Scientist: What stands out on this target, a DUF4258 domain-containing protein from Archaea, is an arginine on a strand: a long, positively charged side chain that a binder can pair with an acid or cover with a ring. The binder is a nanobody, and both chains are numbered straight through from their first residue.
Target sequence: MDINDIKEKIQINDYEISLHALEKSFERKIWKDDIEHAIMNGEIIEDYKDDKPYPSCLICGKTRDMQPIHIVCTYPPIVRIITIYFPDKDKWIDYKIRIK
Starting nanobody: EVQLVESGGGLVQTGGSLRLSCTASGSISDFYSMGWYRQVPGTQYELVAGINIFGDKHYEDSVKGRFTISRDNAKNTLYLQMNSLKPEDTGMYYCAGKELPPRDYSWGQGTQVTVSS

Predicted complex (target, then binder):
């Protein structure tokens, strides 16, 4: 799976946002257009093949005002946005590589 | 670190029922993927049932129609309702989950389920 499969679903508005992700977006003032922008211009930085019931991934992209954000979502056939957050620079090199 | 604790195991006759519970030391809503796994000694762990924060559920074929996974965020608890139990359901049952932000799976200590003939 690559990010292009996810982008295709985003472009046709064929995805869902969890209640958890909606709550976090309101708290963090991240709009739906920012989520979509970040995915369309982002990259998968971690792949969670063993997630149940469905595999998921971590995407790093940027909001429309160029703030780095992380998005956890599932792969097609049903793309679902699980959560969104601003990555802590103390935990990520260049916001993309996890500091262990 | 959120810790998971299982309860509700025990000895039950074939055809009986048990309900397993898994509670978290923190908030269960921090887990976007949770499930129940089981192991018969000397075998690999197998996923019995899984649930995500969307409420999507998955069941191992051998338990479909007999087991029901659910989560109650208000009670901070993941459940596994096990009906029509069979001797082959005997094993150690573990609660496991993956937190947000993503990190390694957290596992409970397990609870023994024994189904007698």
């Amino acid at each position: 799976m690559d990010i292009n499969d996810i982008k295709e679903k985003i472009q046709i508005n064929d995805y869902e946002i969890s209640l958890h992700a909606l709550e976090k977006s309101f708290e963090r003032k991240i709009w739906k257009d920012d989520i979509e922008h970040a995915i369309m211009n982002g990259e998968i930085i971690e792949d969670y093949k063993d997630d149940k019931p469905y595999p998921s991934c971590l995407i790093c992209g940027k909001t429309r005002d160029m703030q780095p954000i992380h998005i956890v979502c599932t792969y097609p056939p049903i793309v679902r946005i699980i959560t969104i957050y601003f990555p802590d620079k103390d935990k990520w090199i260049d916001y993309k590589i996890r500091i262990k | 670190e959120v810790q998971l604790v299982e309860s509700g195991g025990g000895l039950v006759q074939t055809g009986g029922s048990l309900r397993l519970s898994c509670t978290a030391s923190g908030s269960i809503s921090d887990f976007y993927s949770m499930g129940w796994y089981r192991q018969v000694p000397g075998t690999q762990y197998e996923l019995v049932a899984g649930i995500n924060i969307f409420g999507d559920k998955h069941y191992e074929d051998s338990v479909k129609g007999r087991f029901t996974i659910s989560r109650d965020n208000a009670k901070n608890t993941l459940y596994l309702q096990m009906n029509s139990l069979k001797p082959e359901d005997t094993g150690m049952y573990y609660c496991a989950g993956k937190e947000l932000p993503p990190r390694d799976y957290s596992w409970g200590q397990g609870t023994q389920v024994t189904v007698s003939s």

Colleague: That arginine is the target's R80. In the starting design, the binder's F54 and D56, both in CDR2, reach it, with D56 forming a salt bridge. Everything we discuss, structures and verdicts alike, is a prediction model's view of the interface, not a lab result.

Scientist: Trial 1 works right there, with the substitutions F54Y and D56E. F54 packs against the target's S18, R80 and I82, while D56 packs on Y54 and pairs with R80. How does it fare?

Colleague: It is predicted to diminish binding, so the starting design remains the current lead. The model offers no reliable placement for either new side chain. Tyrosine brings a polar hydroxyl to a ring that rests partly on oily I82, which may cost something, but the two substitutions are not separated.

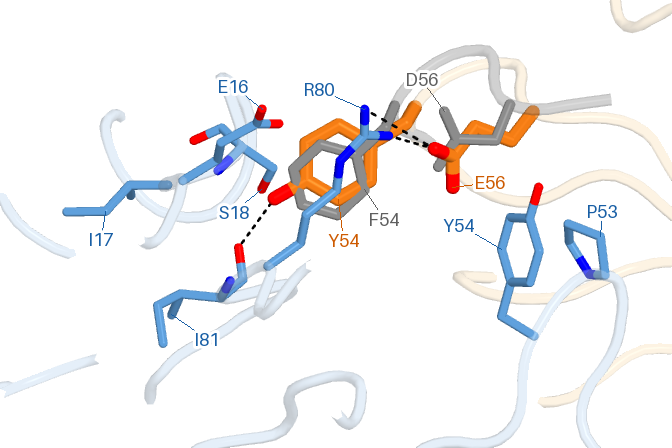
Close-up of F54Y and D56E, with the old side chains in gray, the new ones in orange and target residues including S18, P53, Y54 and R80 in blue. These views use one predicted model apiece and draw its polar contacts as dashes; some don't hold up in repeat predictions, and the text doesn't count them.

Scientist: Trial 2 pairs I53Y in CDR2 with Y105F in CDR3. I53 packs on the target's H20, and the side chain of Y105 hydrogen-bonds to the backbone of D50 and K52.

Colleague: The variant is a poorer predicted binder, and the current lead is unchanged. Its new contacts can't be read with confidence. Phenylalanine lacks the hydroxyl that tyrosine uses for hydrogen bonding, a plausible part of the loss, though I53Y could contribute too.

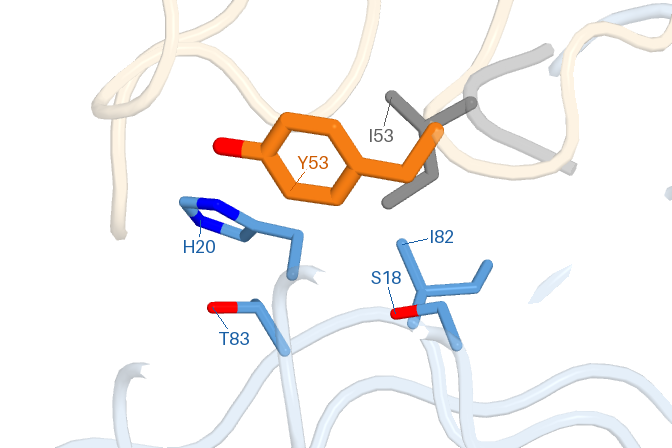
Close-up of I53Y, with the target's S18, H20, I82 and T83.

Scientist: Trial 3 stays in CDR3 with P101E and R103Y. P101 packs on the target's Y85; R103 has no steady contact with the target.

Colleague: This one scores above the starting design and becomes the current lead. E101 keeps the packing on Y85 and adds a salt bridge with R28. Y103 packs on Y48, S56 and V72, hydrogen-bonds to S56, and its backbone bonds to Y48 and R98. The whole pose shifts: H58 now also packs on K52 and D104 on R98, while Y32 gives up D51 and S33 its bond to the backbone of K52. An acid facing an arginine and a ring among mixed neighbors both look favorable, but the trial doesn't say which matters more.

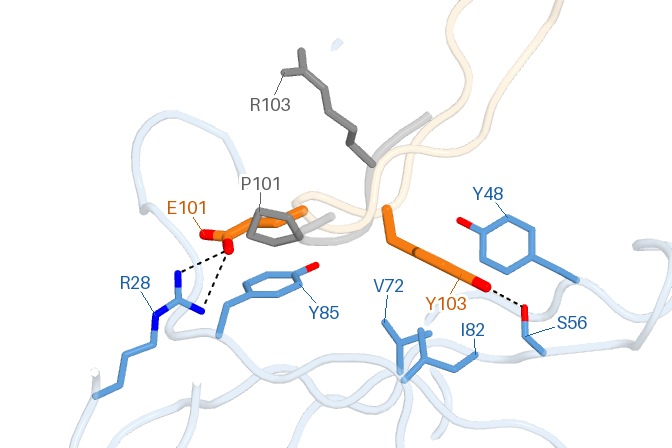
Close-up of P101E and R103Y, the old binder laid onto the new pose, with the target's R28, Y48, S56, V72, I82 and Y85.

Scientist: Trial 4 builds on that lead with K98L and E101V, both in CDR3. K98 packs on the target's Y48 and pairs with D51; E101 pairs with R28 and packs on Y85.

Colleague: The calculation strongly disfavors it, so the trial 3 design stays in place. Neither new residue is placed dependably. Leucine and valine carry no charge, so neither can form the salt bridge its predecessor made, which probably hurts.

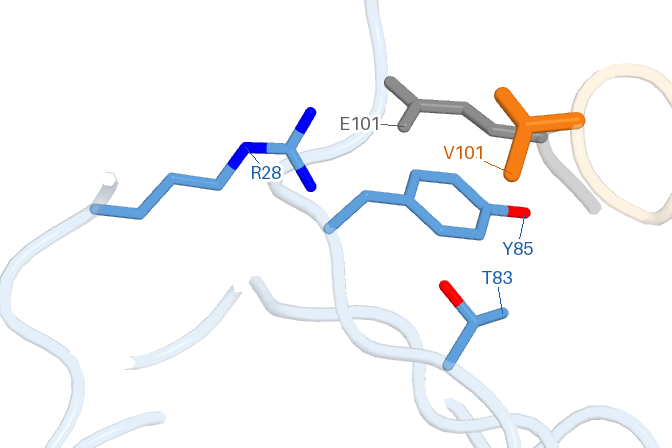
Close-up of E101V, with the target's R28, T83 and Y85.

Scientist: Trial 5 keeps charge at the same two positions but reverses it: K98E and E101K. The old contacts are the ones we just covered, K98 with D51 and E101 with R28.

Colleague: Binding is predicted to weaken greatly, and the current lead holds. The model can't settle the new contacts. The likely reason is repulsion, since an acid would now face D51 and a lysine would face R28.

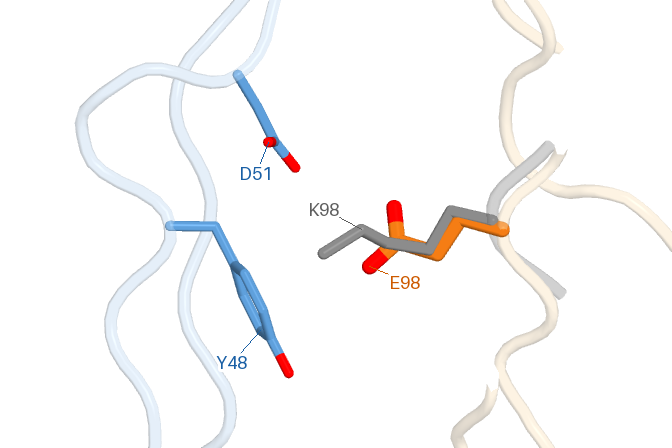
Close-up of K98E, the variant laid onto the earlier design's pose, with the target's Y48 and D51.

Scientist: Trial 6 is a single substitution in CDR2, H58D. H58 packs on the target's K52 and P53.

Colleague: It scores far below the current lead, which is kept. No new contact is clear enough to report. Aspartate is smaller than histidine and has no ring to lay against P53, and any attraction to K52 evidently doesn't make up for that in the prediction.

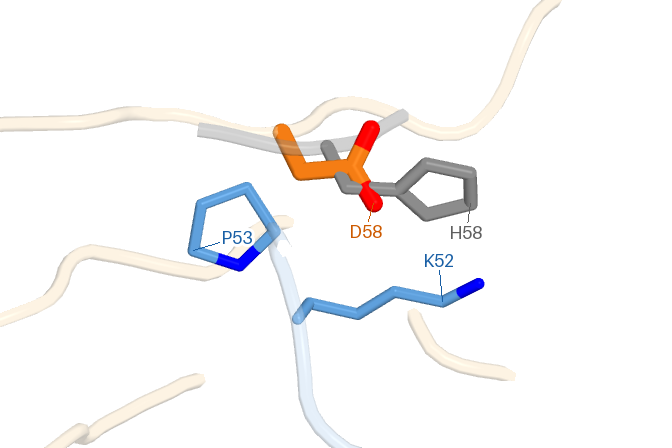
Close-up of H58D, with the target's K52 and P53.

Scientist: Trial 7 makes two CDR2 substitutions, N52R and F54D. N52 packs on the target's P53, and F54 on S18 and R80.

Colleague: It is a much poorer predicted binder, so nothing carries forward. The variant's interface is too uncertain to describe. F54D could in principle attract R80, but it removes a large aromatic surface, which may be the greater cost. N52R changes at the same time, so the blame can't be assigned.

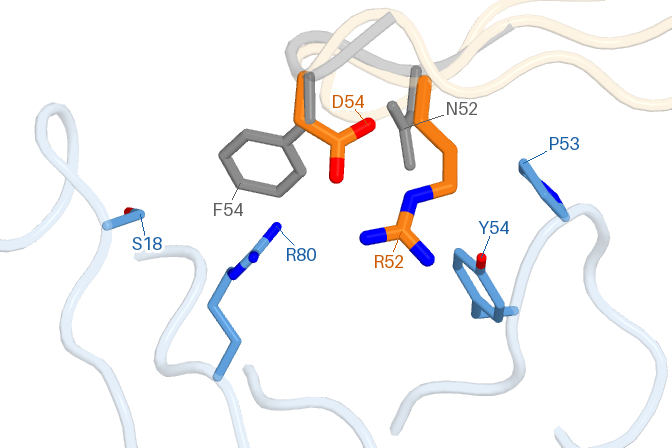
Close-up of N52R and F54D, the variant laid onto the earlier design's pose, with the target's S18, P53, Y54 and R80.

Scientist: Trial 8 returns to that first position alone, with N52S. In the lead, N52 still packs on P53.

Colleague: The substitution is predicted to diminish binding, by a plain margin rather than a large one. The lead stands, and S52 has no trustworthy placement. Serine is shorter than asparagine, so it probably covers less of P53.

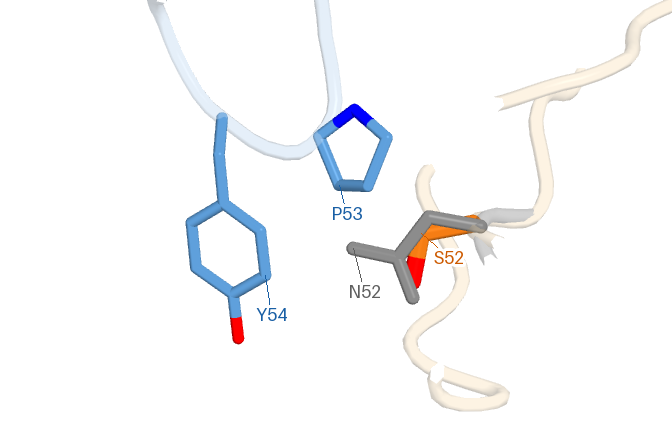
Close-up of N52S, with the target's P53 and Y54.

Scientist: Trial 9 moves to CDR3 with D104W. D104 packs on the target's R98 and forms a salt bridge with it.

Colleague: The calculation disfavors this heavily, and the current lead survives. Where the tryptophan would settle is unclear. It is bulky and uncharged, so the salt bridge with R98 has to go, which is the simplest explanation.

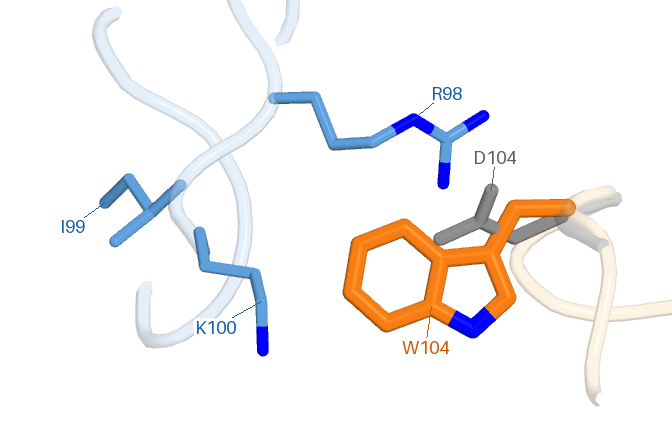
Close-up of D104W, with the target's R98, I99 and K100.

Scientist: Trial 10 combines L100G and E101D. L100 packs on the target's H20 and T83; E101 pairs with R28 and packs on Y85.

Colleague: It scores far below the lead, which stays as it is. The prediction is too unsure to show what replaces those contacts. Glycine has no side chain to pack with, and aspartate keeps the charge on a shorter arm. Either could hurt, and the trial doesn't separate them.

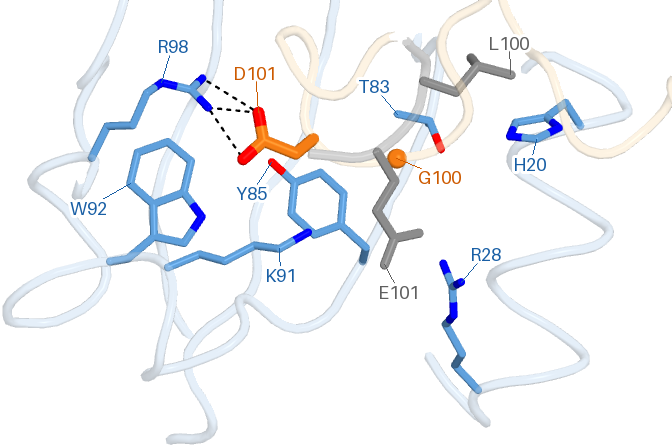
Close-up of L100G and E101D, with target residues including H20, R28, T83 and Y85.

Scientist: Trial 11 is D56T in CDR2. In the current lead, D56 packs on the target's P53 and Y54, and its salt bridge with R80 is not listed.

Colleague: Binding is predicted to weaken by a large margin, so D56 remains. T56 gets no dependable contacts. Threonine has no negative charge to offer nearby R80, a tentative reason given that the lead's own pose doesn't show that pairing.

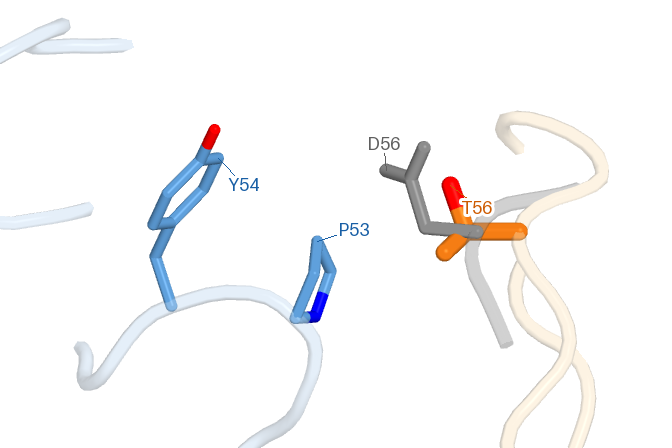
Close-up of D56T, with the target's P53 and Y54.

Scientist: Trial 12 brings L100P and Y103K together in CDR3. L100 packs on H20 and T83. Y103 packs on Y48, S56 and V72, hydrogen-bonds to S56, and bonds through its backbone to Y48 and R98.

Colleague: It is a far poorer predicted binder, and the current lead is retained. The new side chains can't be located with any assurance. Lysine replaces an aromatic ring with a flexible, charged chain, a poor match for V72, but L100P may be just as responsible.

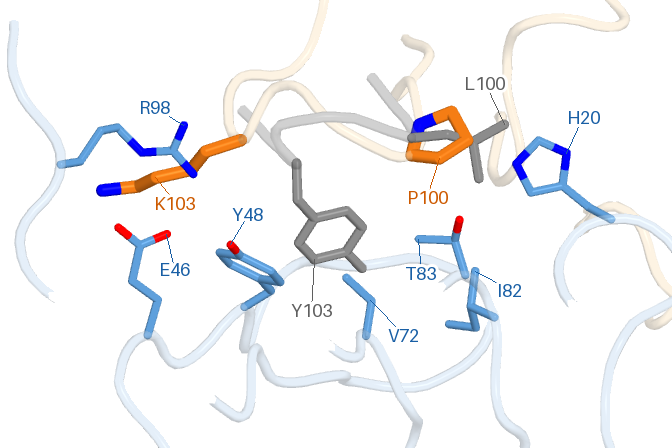
Close-up of L100P and Y103K, with target residues including H20, Y48, V72, T83 and R98.

Scientist: Trial 13 is I53F alone, in CDR2. Since the pose shift, I53 has no steady contact with the target.

Colleague: I53F is predicted to boost binding and becomes the current lead. F53 packs on S18, H20 and I82, and D56 regains its salt bridge with R80, while Y103 loses its backbone bond to Y48. The larger aromatic side chain probably reaches a surface that isoleucine leaves uncovered.

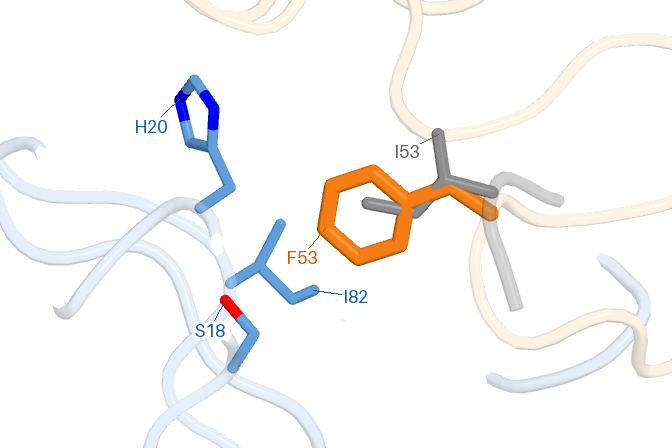
Close-up of I53F, with the target's S18, H20 and I82.

Scientist: Trial 14 starts from that design, with Y32D in CDR1 and Y103F in CDR3. Y32 packs on the target's I82. Y103 packs on Y48, S56 and V72, with a hydrogen bond to S56 and a backbone bond to R98.

Colleague: The pair is strongly disfavored by the calculation, leaving the I53F design in the lead. No firm contacts emerge for either residue. Y32D sets a charge beside oily I82, and Y103F drops the hydroxyl that can bond with S56, so both are suspects.

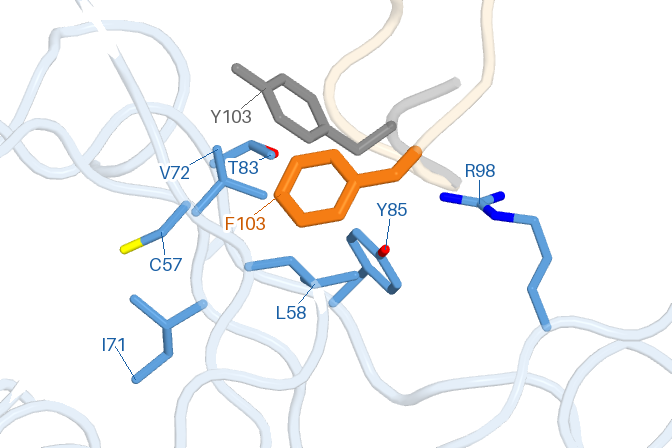
Close-up of Y103F, the variant laid onto the earlier design's pose, with target residues including V72, T83, Y85 and R98.

Scientist: Trial 15 joins D56E in CDR2 with E99L in CDR3. D56 packs on P53 and Y54 and pairs with R80; E99 has no steady target contact.

Colleague: The double variant scores above the current lead and replaces it. E56 keeps every contact D56 had, and L99 still touches nothing steadily. Elsewhere, the backbone of Y103 gains a bond to Y85, while that of P102 loses its bonds to Y85 and R98. These contacts don't explain the gain, and neither substitution can claim it alone.

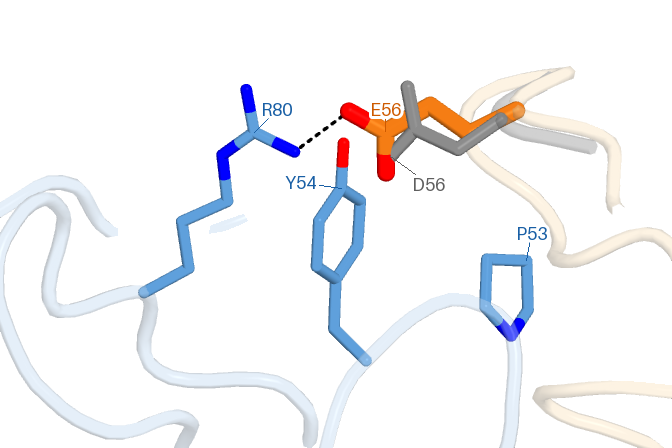
Close-up of D56E, with the target's P53, Y54 and R80.

Scientist: Trial 16 tries F54L and Y105N on this newest lead. F54 packs on S18 and R80; Y105 packs on Y48 and hydrogen-bonds to D51.

Colleague: It is predicted to weaken binding severely, so the trial 15 design stands. Neither L54 nor N105 holds a steady contact. F53 lets go of H20 and I82, and E56 of Y54. New bonds from L100's backbone to T83 and from Y103 to D51 don't compensate. Losing two aromatic rings together is the likely problem.

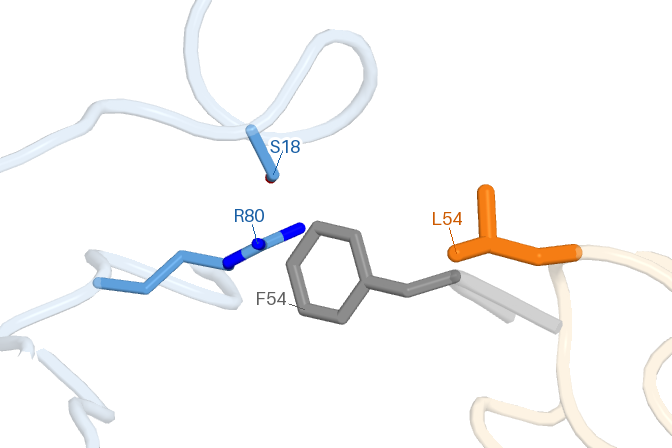
Close-up of F54L, with the target's S18 and R80.

Scientist: So which design finishes on top, and what separates it from the start?

Colleague: The one from trial 15, carrying I53F, D56E, E99L, P101E and R103Y. It is predicted to bind far better than the starting design, though its modelled interface is only moderately confident.
Final nanobody: EVQLVESGGGLVQTGGSLRLSCTASGSISDFYSMGWYRQVPGTQYELVAGINFFGEKHYEDSVKGRFTISRDNAKNTLYLQMNSLKPEDTGMYYCAGKLLEPYDYSWGQGTQVTVSS

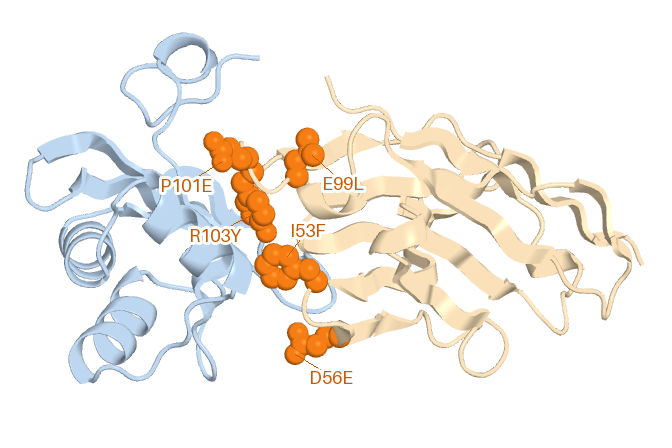
The whole final complex, target in pale blue and binder in pale orange, with the side chains that differ from the start as orange spheres.

Scientist: What does this target want from a binder, then?

Colleague: The predictions favor matching its charges first. Binder position 104 wants an acid for R98: D104W fails on its own. Position 56 also wants one, near R80: D56T fails alone, while glutamate appears in the best design. An acid at 101 facing R28 and a lysine at 98 facing D51 look equally sensible, but they were only changed alongside other residues, so that advice is softer.

Next comes aromatic cover. Phenylalanine at 53 is the clearest gain, lying over S18, H20 and I82. Phenylalanine at 54 and tyrosines at 103 and 105 also seem worth keeping, though every test of them came in a pair. Around P53, the predictions favor keeping N52 and H58, since N52S and H58D each lose alone. L100, against H20 and T83, probably should stay a leucine.

What to avoid is reversed charge opposite D51 or R28, small or acidic replacements where a side chain packs on P53, and trading rings for smaller or charged groups. E99L remains an open question: it belongs to the best design, but no contact shows why.